Side-chain swaps in a minibinder against a GCN5-related N-acetyltransferase

The target is a GCN5-related N-acetyltransferase from Desulfuromonadia.

Target sequence: MKDLSVARLAKSDAAALSRLLSSDSNDYKQYFIPFDADEKSLAVRLGSVVQDRYWGIGFGNILIGLFMLRGFDEGYQRPSFGVYISHAYSGKGLARFALEYCISWCRLNGIDRMMLKVHPENHYARKTYEDAGFVPVEICRRTGHTIMERRWSER

Starting binder sequence: MIDEILEELKEALEKLLKKYDDNYSGGDDAFIKFFALYFELELFYEYAKENGDEKNAKKAKELMEIVKKFLKEIEEEENEEEEEEEN

Predicted structure:
């Protein structure tokens, strides 16, 4: 029996993704939305991916999380990880799972490092990433977010 | 490199099974750990299939079935406890 699921998001998932990204309070989501949550915009985004990866976490028939690796389609060799978990399902280890899943994906695909951006006031997320071996390496000049990176050992 | 990743996943499963074989108390932590391993194995399985590596795909599938059986046992124990509470 599967209460939780993981699958790549397709254009047809745009409505569910829009609901996920629009449902929580502005305070909860103020640090996490890297792109427009409008359904039409999401359908275009999901339908235009080539190498970038968008995954969803489902609970039953409800989308409760999004995680992604972006940057490949813009020519970057170091992908940027992003994750958003519905507030109702936060604190259960799902973001850490998504992070580890993407690390495994990168290893299988010959990619030796991953980055992410975290708002300096998002202390919970920062702690999670530090515990997973990410270290701050830069400040994004455009947004003020901390850029964190992890390289994984071949040993 | 690919064989090393599968061996790491197999070792992780063996450790998780040993830890919970005699001491399983239930709860979200155990379920999430097996759930995570299932989807990492699925990721490996799909990669192996795409590359025509039928031997490693079969090994990954066998490990996934072991994890799936354990997840079902956890859910069945939780369902039995819920039915008893209804009485």

All structures and binding changes described here are computational predictions, not experimental observations.

1. How does predicted affinity change when the starting binder receives F35L and L43K? It falls steeply. In the parent sequence, Phe35 rests against target Leu4, Ser5, Val6 and Phe97, while Leu43 meets target Tyr101, Ser104, Trp105 and Leu108. The mutant cannot be placed reliably on the target, so its contacts are unknown. A charged lysine may be costly among such largely nonpolar neighbors, but either swap could be responsible. Neither is kept.

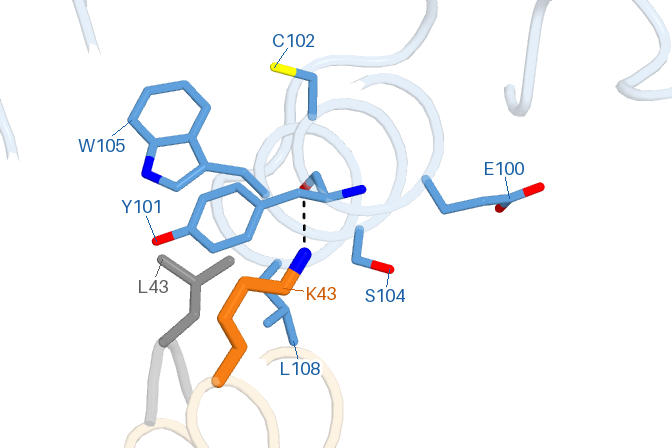
L43K near Tyr101, Trp105 and Leu108 of the target, with the old side chain gray, the new one orange and target residues blue. Only one of the repeated predictions is pictured each time, with dashes for its possible hydrogen bonds; the text follows the consensus of the predictions, so the two can differ.

2. Consider L17I with Y47K. Does the pair raise, lower or preserve predicted binding? It raises it. Binder position 17 makes no lasting contact with the target before or after. Lys47 touches target Leu108, as the tyrosine does, and adds a hydrogen bond to target Asn109, plausibly because it combines a nonpolar stem with a polar tip. Elsewhere, binder Asp28 gains a salt bridge to target Lys92. This mutant becomes the parent sequence.

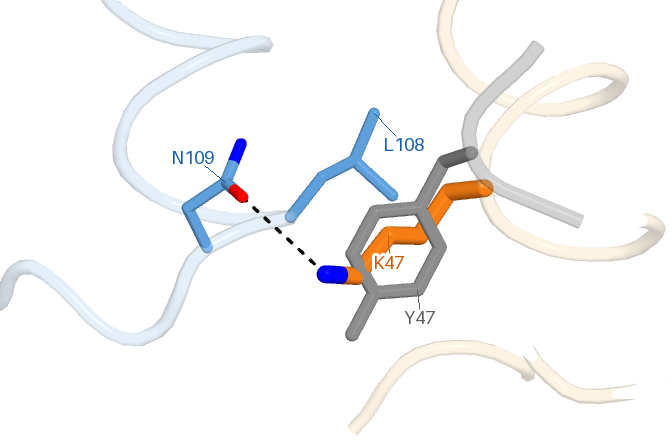
Y47K beside target Leu108 and Asn109.

3. If you try E40Y and E75F, what outcome would you anticipate? A large decline in predicted binding. Binder Glu40 hydrogen-bonds to target Ser104, whereas Tyr40 gives up that bond and lies against target Phe97, Glu100 and Tyr101. Binder position 75 loses touch with target Lys2, and the salt bridge from binder Glu8 to target Arg107 disappears. The new aromatic contacts may not repay the lost polar ones. Both swaps are dropped.

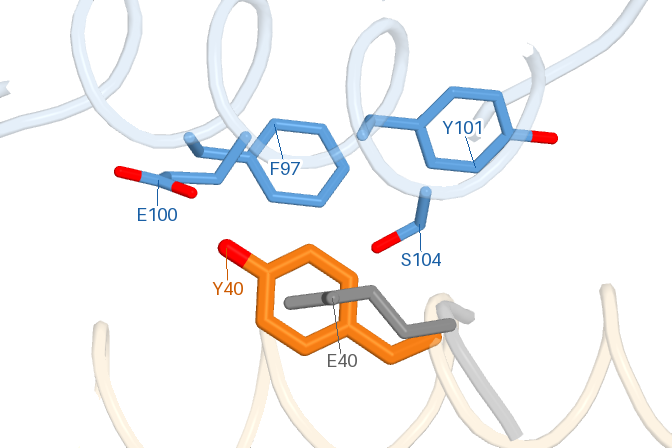
E40Y with target Phe97, Glu100, Tyr101 and Ser104.

4. What happens to predicted affinity with D28E? It holds steady. Aspartate and glutamate at binder position 28 both touch target Met1 and form a salt bridge with target Lys92. The flexible lysine can probably accommodate either length of acidic side chain. The parent sequence keeps Asp28.

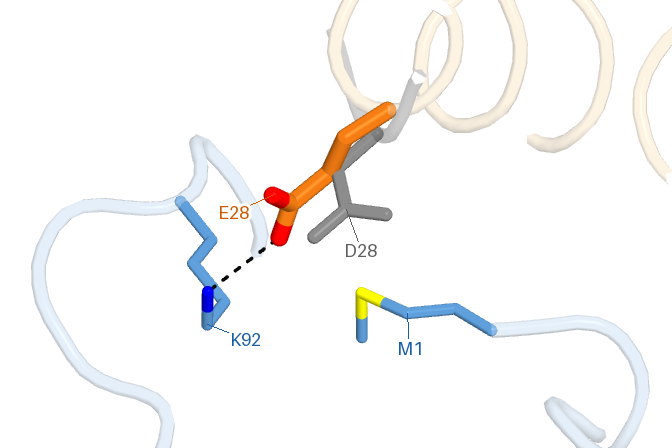
D28E next to target Met1 and Lys92.

5. Take D28S with A36L. Is modelled binding raised, lowered or preserved? It is preserved. Binder Ser28 loses the aspartate's contact with target Met1 and its salt bridge to Lys92. Binder Leu36 reaches target Phe97, Glu100 and Tyr101, where alanine reaches only Phe97. A gain may offset a loss, or both effects may be small. The parent sequence is unchanged.

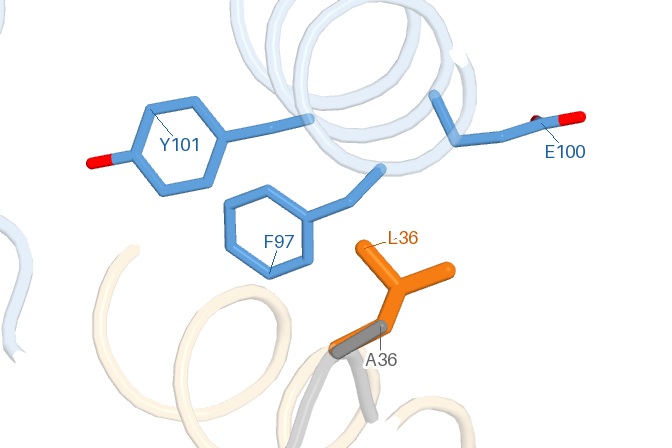
A36L facing target Phe97, Glu100 and Tyr101.

6. What would you expect from combining A36L and F39Y? An improvement in predicted binding. Binder Leu36 again extends beyond target Phe97 to Glu100 and Tyr101. Binder Tyr39 retains the ring's contacts with target Val6, Phe97 and Tyr101, adds Ser5, and hydrogen-bonds to the Val6 backbone. Fuller packing and the new bond may both help, even though binder Asp28 loses its salt bridge. Both swaps enter the parent sequence.

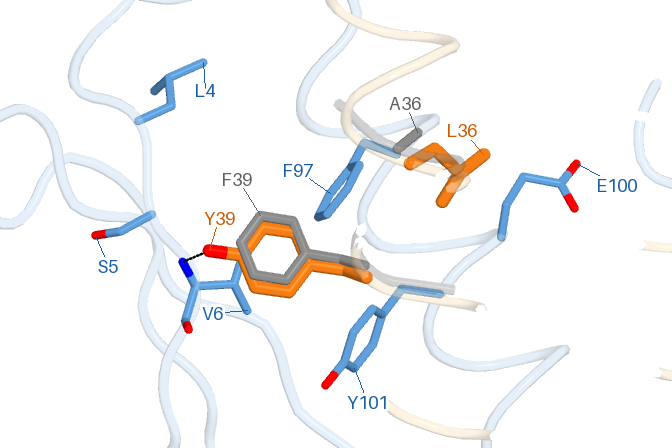
F39Y and A36L among target Ser5, Val6, Phe97, Glu100 and Tyr101.

7. How does predicted affinity respond to I32S and L36Y? It drops sharply. Binder Ile32 touches target Met1, but the small, polar serine finds no regular partner. Binder Tyr36, although larger than leucine, keeps only target Phe97 and loses Glu100 and Tyr101. Its rigid ring may fit this surface poorly, though the two effects cannot be separated. The mutant is set aside.

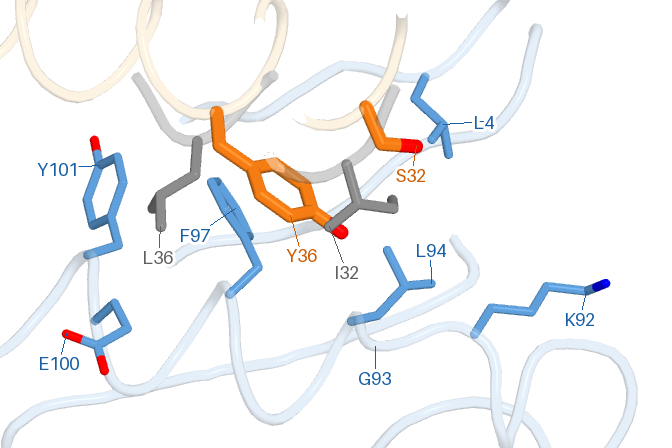
L36Y and I32S with target Leu94, Phe97, Glu100 and Tyr101.

8. Consider L36V with Y39N. Do they strengthen, weaken or preserve computed binding? They weaken it. Binder Val36 still meets target Phe97 and Glu100 but falls short of Tyr101. Binder Asn39 stays against target Phe97 and Tyr101 while losing the strand residues Ser5 and Val6, backbone hydrogen bond included. The shorter side chains seem to cover too little of the site, and neither is retained.

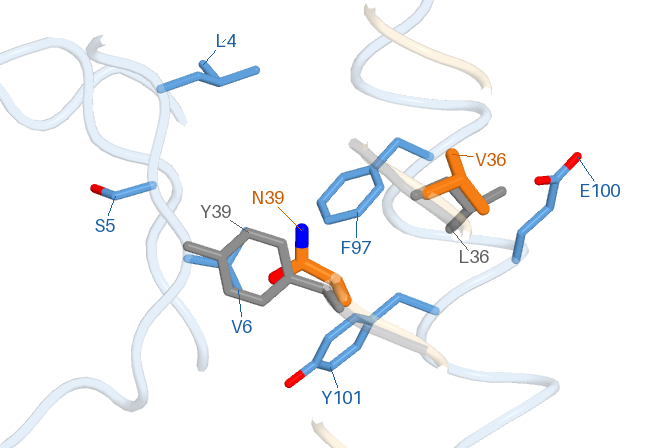
Y39N and L36V near target Ser5, Val6, Phe97 and Tyr101.

9. If you try E40I alone, what do you anticipate? A large decline in predicted binding. Isoleucine touches target Glu100 and Tyr101, but its side chain cannot replace the glutamate's hydrogen bond to target Ser104. Binder Leu36 also loses target Tyr101, and binder Tyr39 loses its backbone bond. This single swap suggests that position 40 needs a polar partner for the serine, although isoleucine's branched shape may also matter. Glu40 stays.

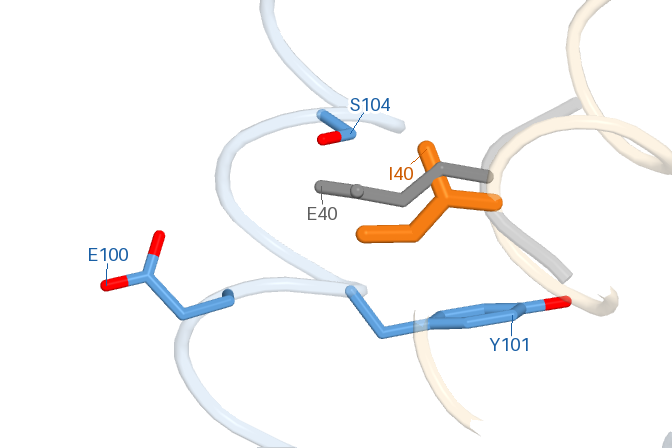
E40I beside target Glu100, Tyr101 and Ser104.

10. What does E75K do to predicted affinity? It leaves it about level. Either side chain at this position in the binder's third helix touches target Lys2. Since reversing the charge makes so little difference, the contact probably owes little to electrostatic attraction. The parent sequence retains Glu75.

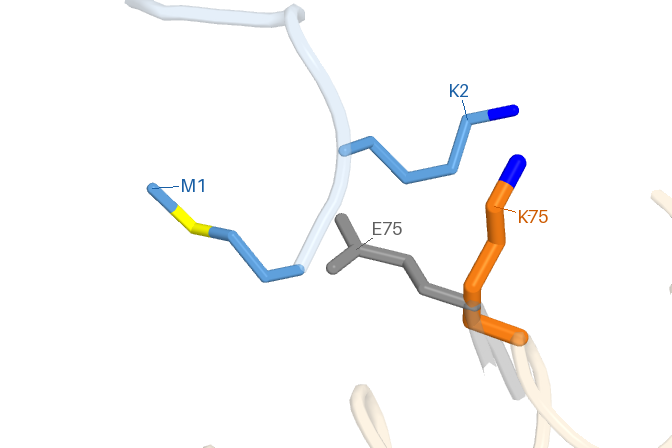
E75K near target Met1 and Lys2.

11. Consider D29E. Does it raise, lower or preserve modelled binding? It preserves it. Neither residue at binder position 29 engages the target consistently, and the swap conserves the charge, so the interface presumably feels little of it. The swap is not adopted.

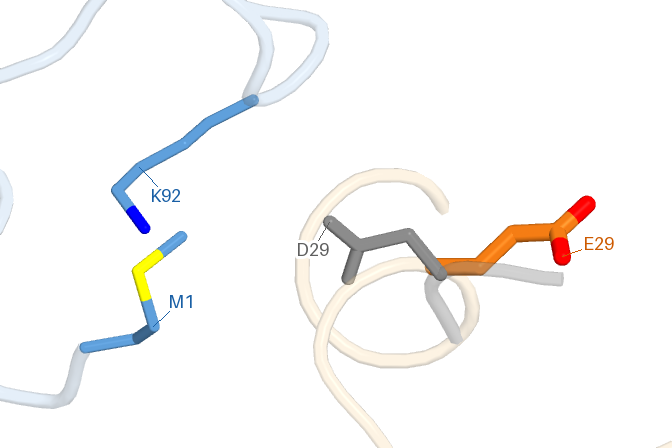
D29E shown with target Met1 and Lys92.

12. What outcome would you expect from I32M with L43F? A steep decline in predicted binding. Binder position 32 shifts from target Met1 to Leu94. Binder Phe43 keeps the leucine's contacts with target Tyr101 and Trp105 and adds Leu108. These contacts do not explain the decline, although the ring could be too bulky or the methionine too flexible. Both swaps are discarded.

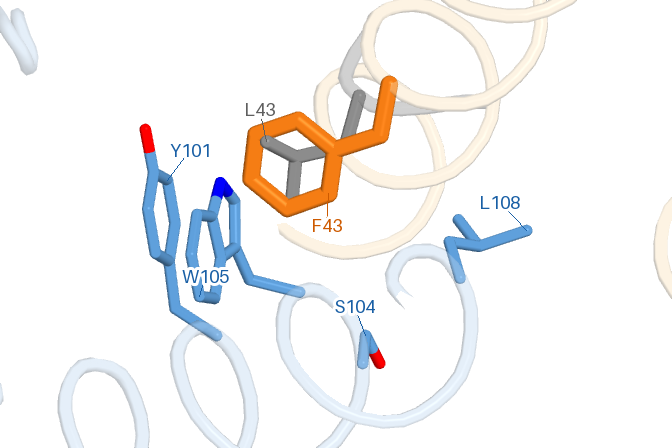
L43F among target Tyr101, Ser104, Trp105 and Leu108.

13. How does predicted affinity change with Y39F and E40Q? It holds steady. Binder Phe39 loses target Ser5 and the bond to the Val6 backbone, while binder Lys47 regains contact with target Leu108. Binder Gln40 still hydrogen-bonds to target Ser104. Set beside the tyrosine and isoleucine mutants, this suggests that hydrogen bonding matters more than charge at position 40. The parent sequence stands.

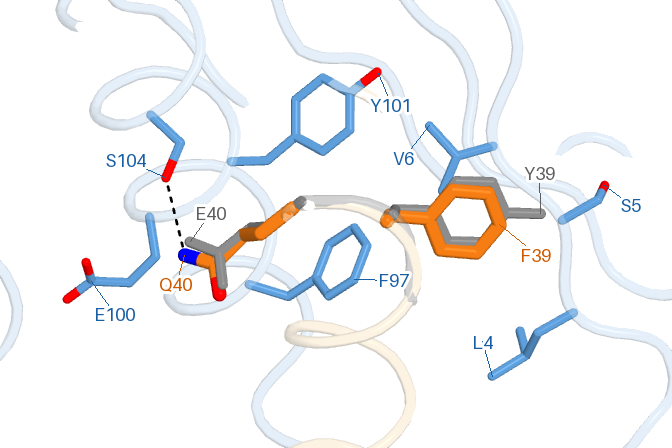
Y39F and E40Q with target Val6, Phe97, Tyr101 and Ser104.

14. Take F35N. Does it raise, lower or preserve predicted binding? It raises it. Binder Phe35 touches target Leu4, Ser5, Val6 and Phe97, whereas Asn35 touches only Leu4. Binder Tyr39 also loses target Phe97 and its bond to Val6. In exchange, binder Phe31 reaches target Phe59, binder Ile32 reaches target Leu94, and binder Asp28 recovers its salt bridge to target Lys92. The smaller residue may let this end of the helix settle more favorably. Asn35 joins the parent sequence.

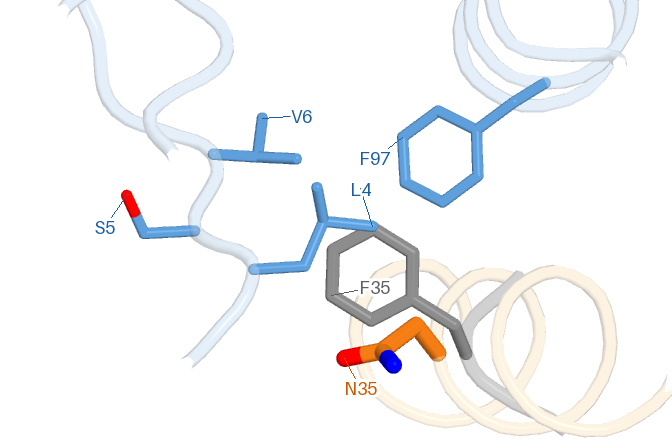
F35N alongside target Leu4, Ser5, Val6 and Phe97.

15. If you introduce L36I and K47M, what would you anticipate? A large decline in computed binding. Binder Ile36 holds target Phe97 but loses Glu100 and Tyr101, perhaps because it branches closer to the backbone than leucine. Binder Met47 lies against target Leu108 and lacks the lysine's hydrogen bond to Asn109. Either loss could account for the result, and neither swap is kept.

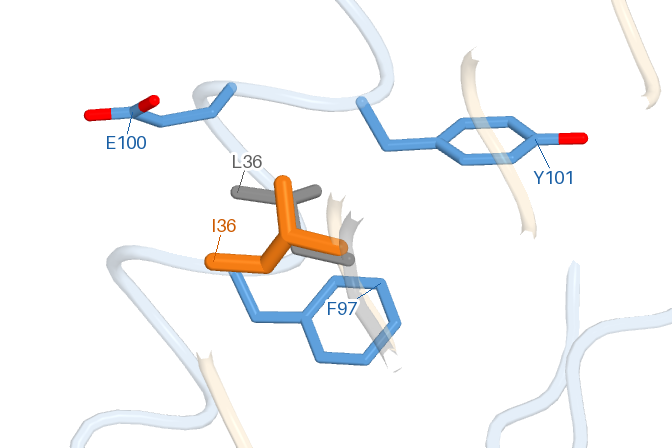
L36I facing target Phe97, Glu100 and Tyr101.

16. What change in predicted affinity follows I5L with E75F? Essentially none. Binder Leu5 meets target Arg107 and Leu108 just as isoleucine does. Binder position 75 loses contact with target Met1, while the binder's own Met1 picks up target Arg107. Position 5 appears to accept a similar aliphatic residue, and position 75 again seems to matter little. The parent sequence remains as it is.

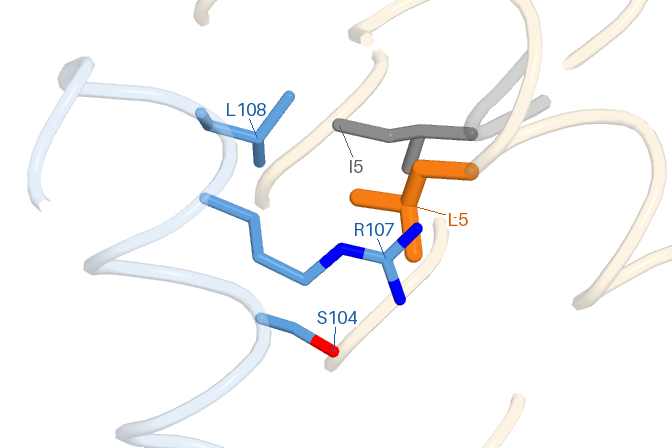
I5L near target Ser104, Arg107 and Leu108.

17. Consider I5W with E78L. Is predicted binding raised, lowered or preserved? It is lowered. Binder Trp5 keeps target Arg107 and Leu108 and adds Ser104, but binder Phe44 loses its hold on Leu108, possibly displaced by the large ring. Binder Leu78 also lacks the glutamate's contact with target Met1, so the cause is uncertain. The mutant is dropped.

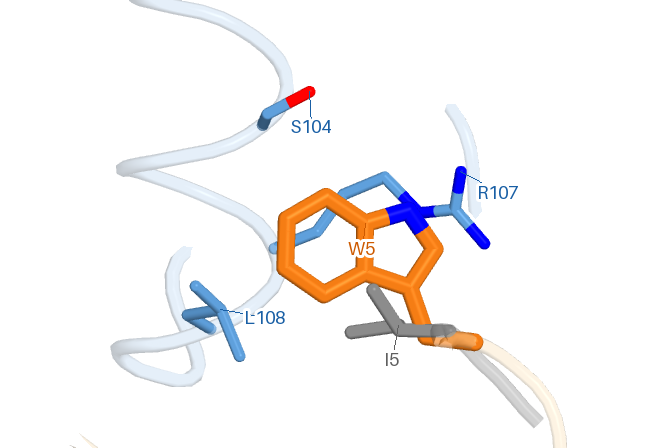
I5W beside target Ser104, Arg107 and Leu108.

The best design is mutant 14, which carries L17I, F35N, A36L, F39Y and Y47K. It is predicted to bind far better than the starting binder, and its interface is modelled with confidence.

Final binder sequence: MIDEILEELKEALEKLIKKYDDNYSGGDDAFIKFNLLYYELELFYEKAKENGDEKNAKKAKELMEIVKKFLKEIEEEENEEEEEEEN

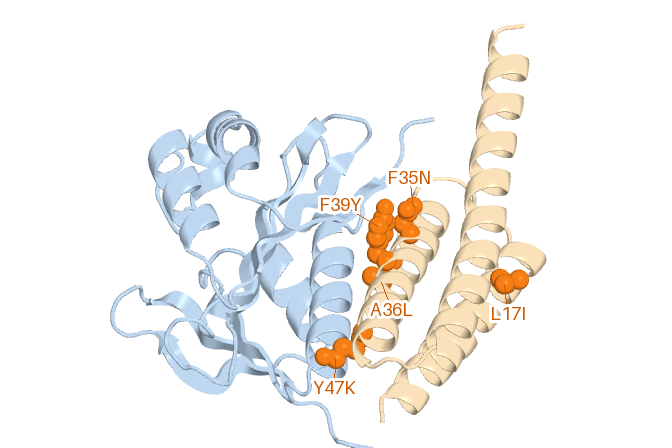
The final complex, with the target pale blue, the binder pale orange and side chains that differ from the start as orange spheres.

The predictions favor a binder whose second helix lays nonpolar side chains along the target helix from Leu94 to Asn109. At binder position 36 they favor leucine, which spans target Phe97, Glu100 and Tyr101, and at 43 another leucine, against target Tyr101 and Trp105. Binder position 39 suits an aromatic ring that reaches the neighboring strand, where Tyr39 bonds to the target's Leu4 backbone in the final model. At binder position 35, asparagine is preferred to phenylalanine, with nearby Phe31 and Ile32 covering target Phe59 and Leu94. Binder Ile2, Ile5 and Phe44 gather around target Leu108.

Among polar contacts, the best supported is a hydrogen bond from glutamate or glutamine at binder position 40 to target Ser104. The favored design also pairs binder Lys47, Glu8 and Asp28 with target Asn109, Arg107 and Lys92, respectively, though the last pairing appears dispensable.

The predictions argue most directly against isoleucine at binder position 40. On the less certain evidence of paired swaps, they also disfavor tyrosine at 40, lysine or phenylalanine at 43, tyrosine, valine or isoleucine at 36, serine or methionine at 32, asparagine at 39, methionine at 47 and tryptophan at 5. Overall, they favor matching shape and well-placed polar groups over added bulk.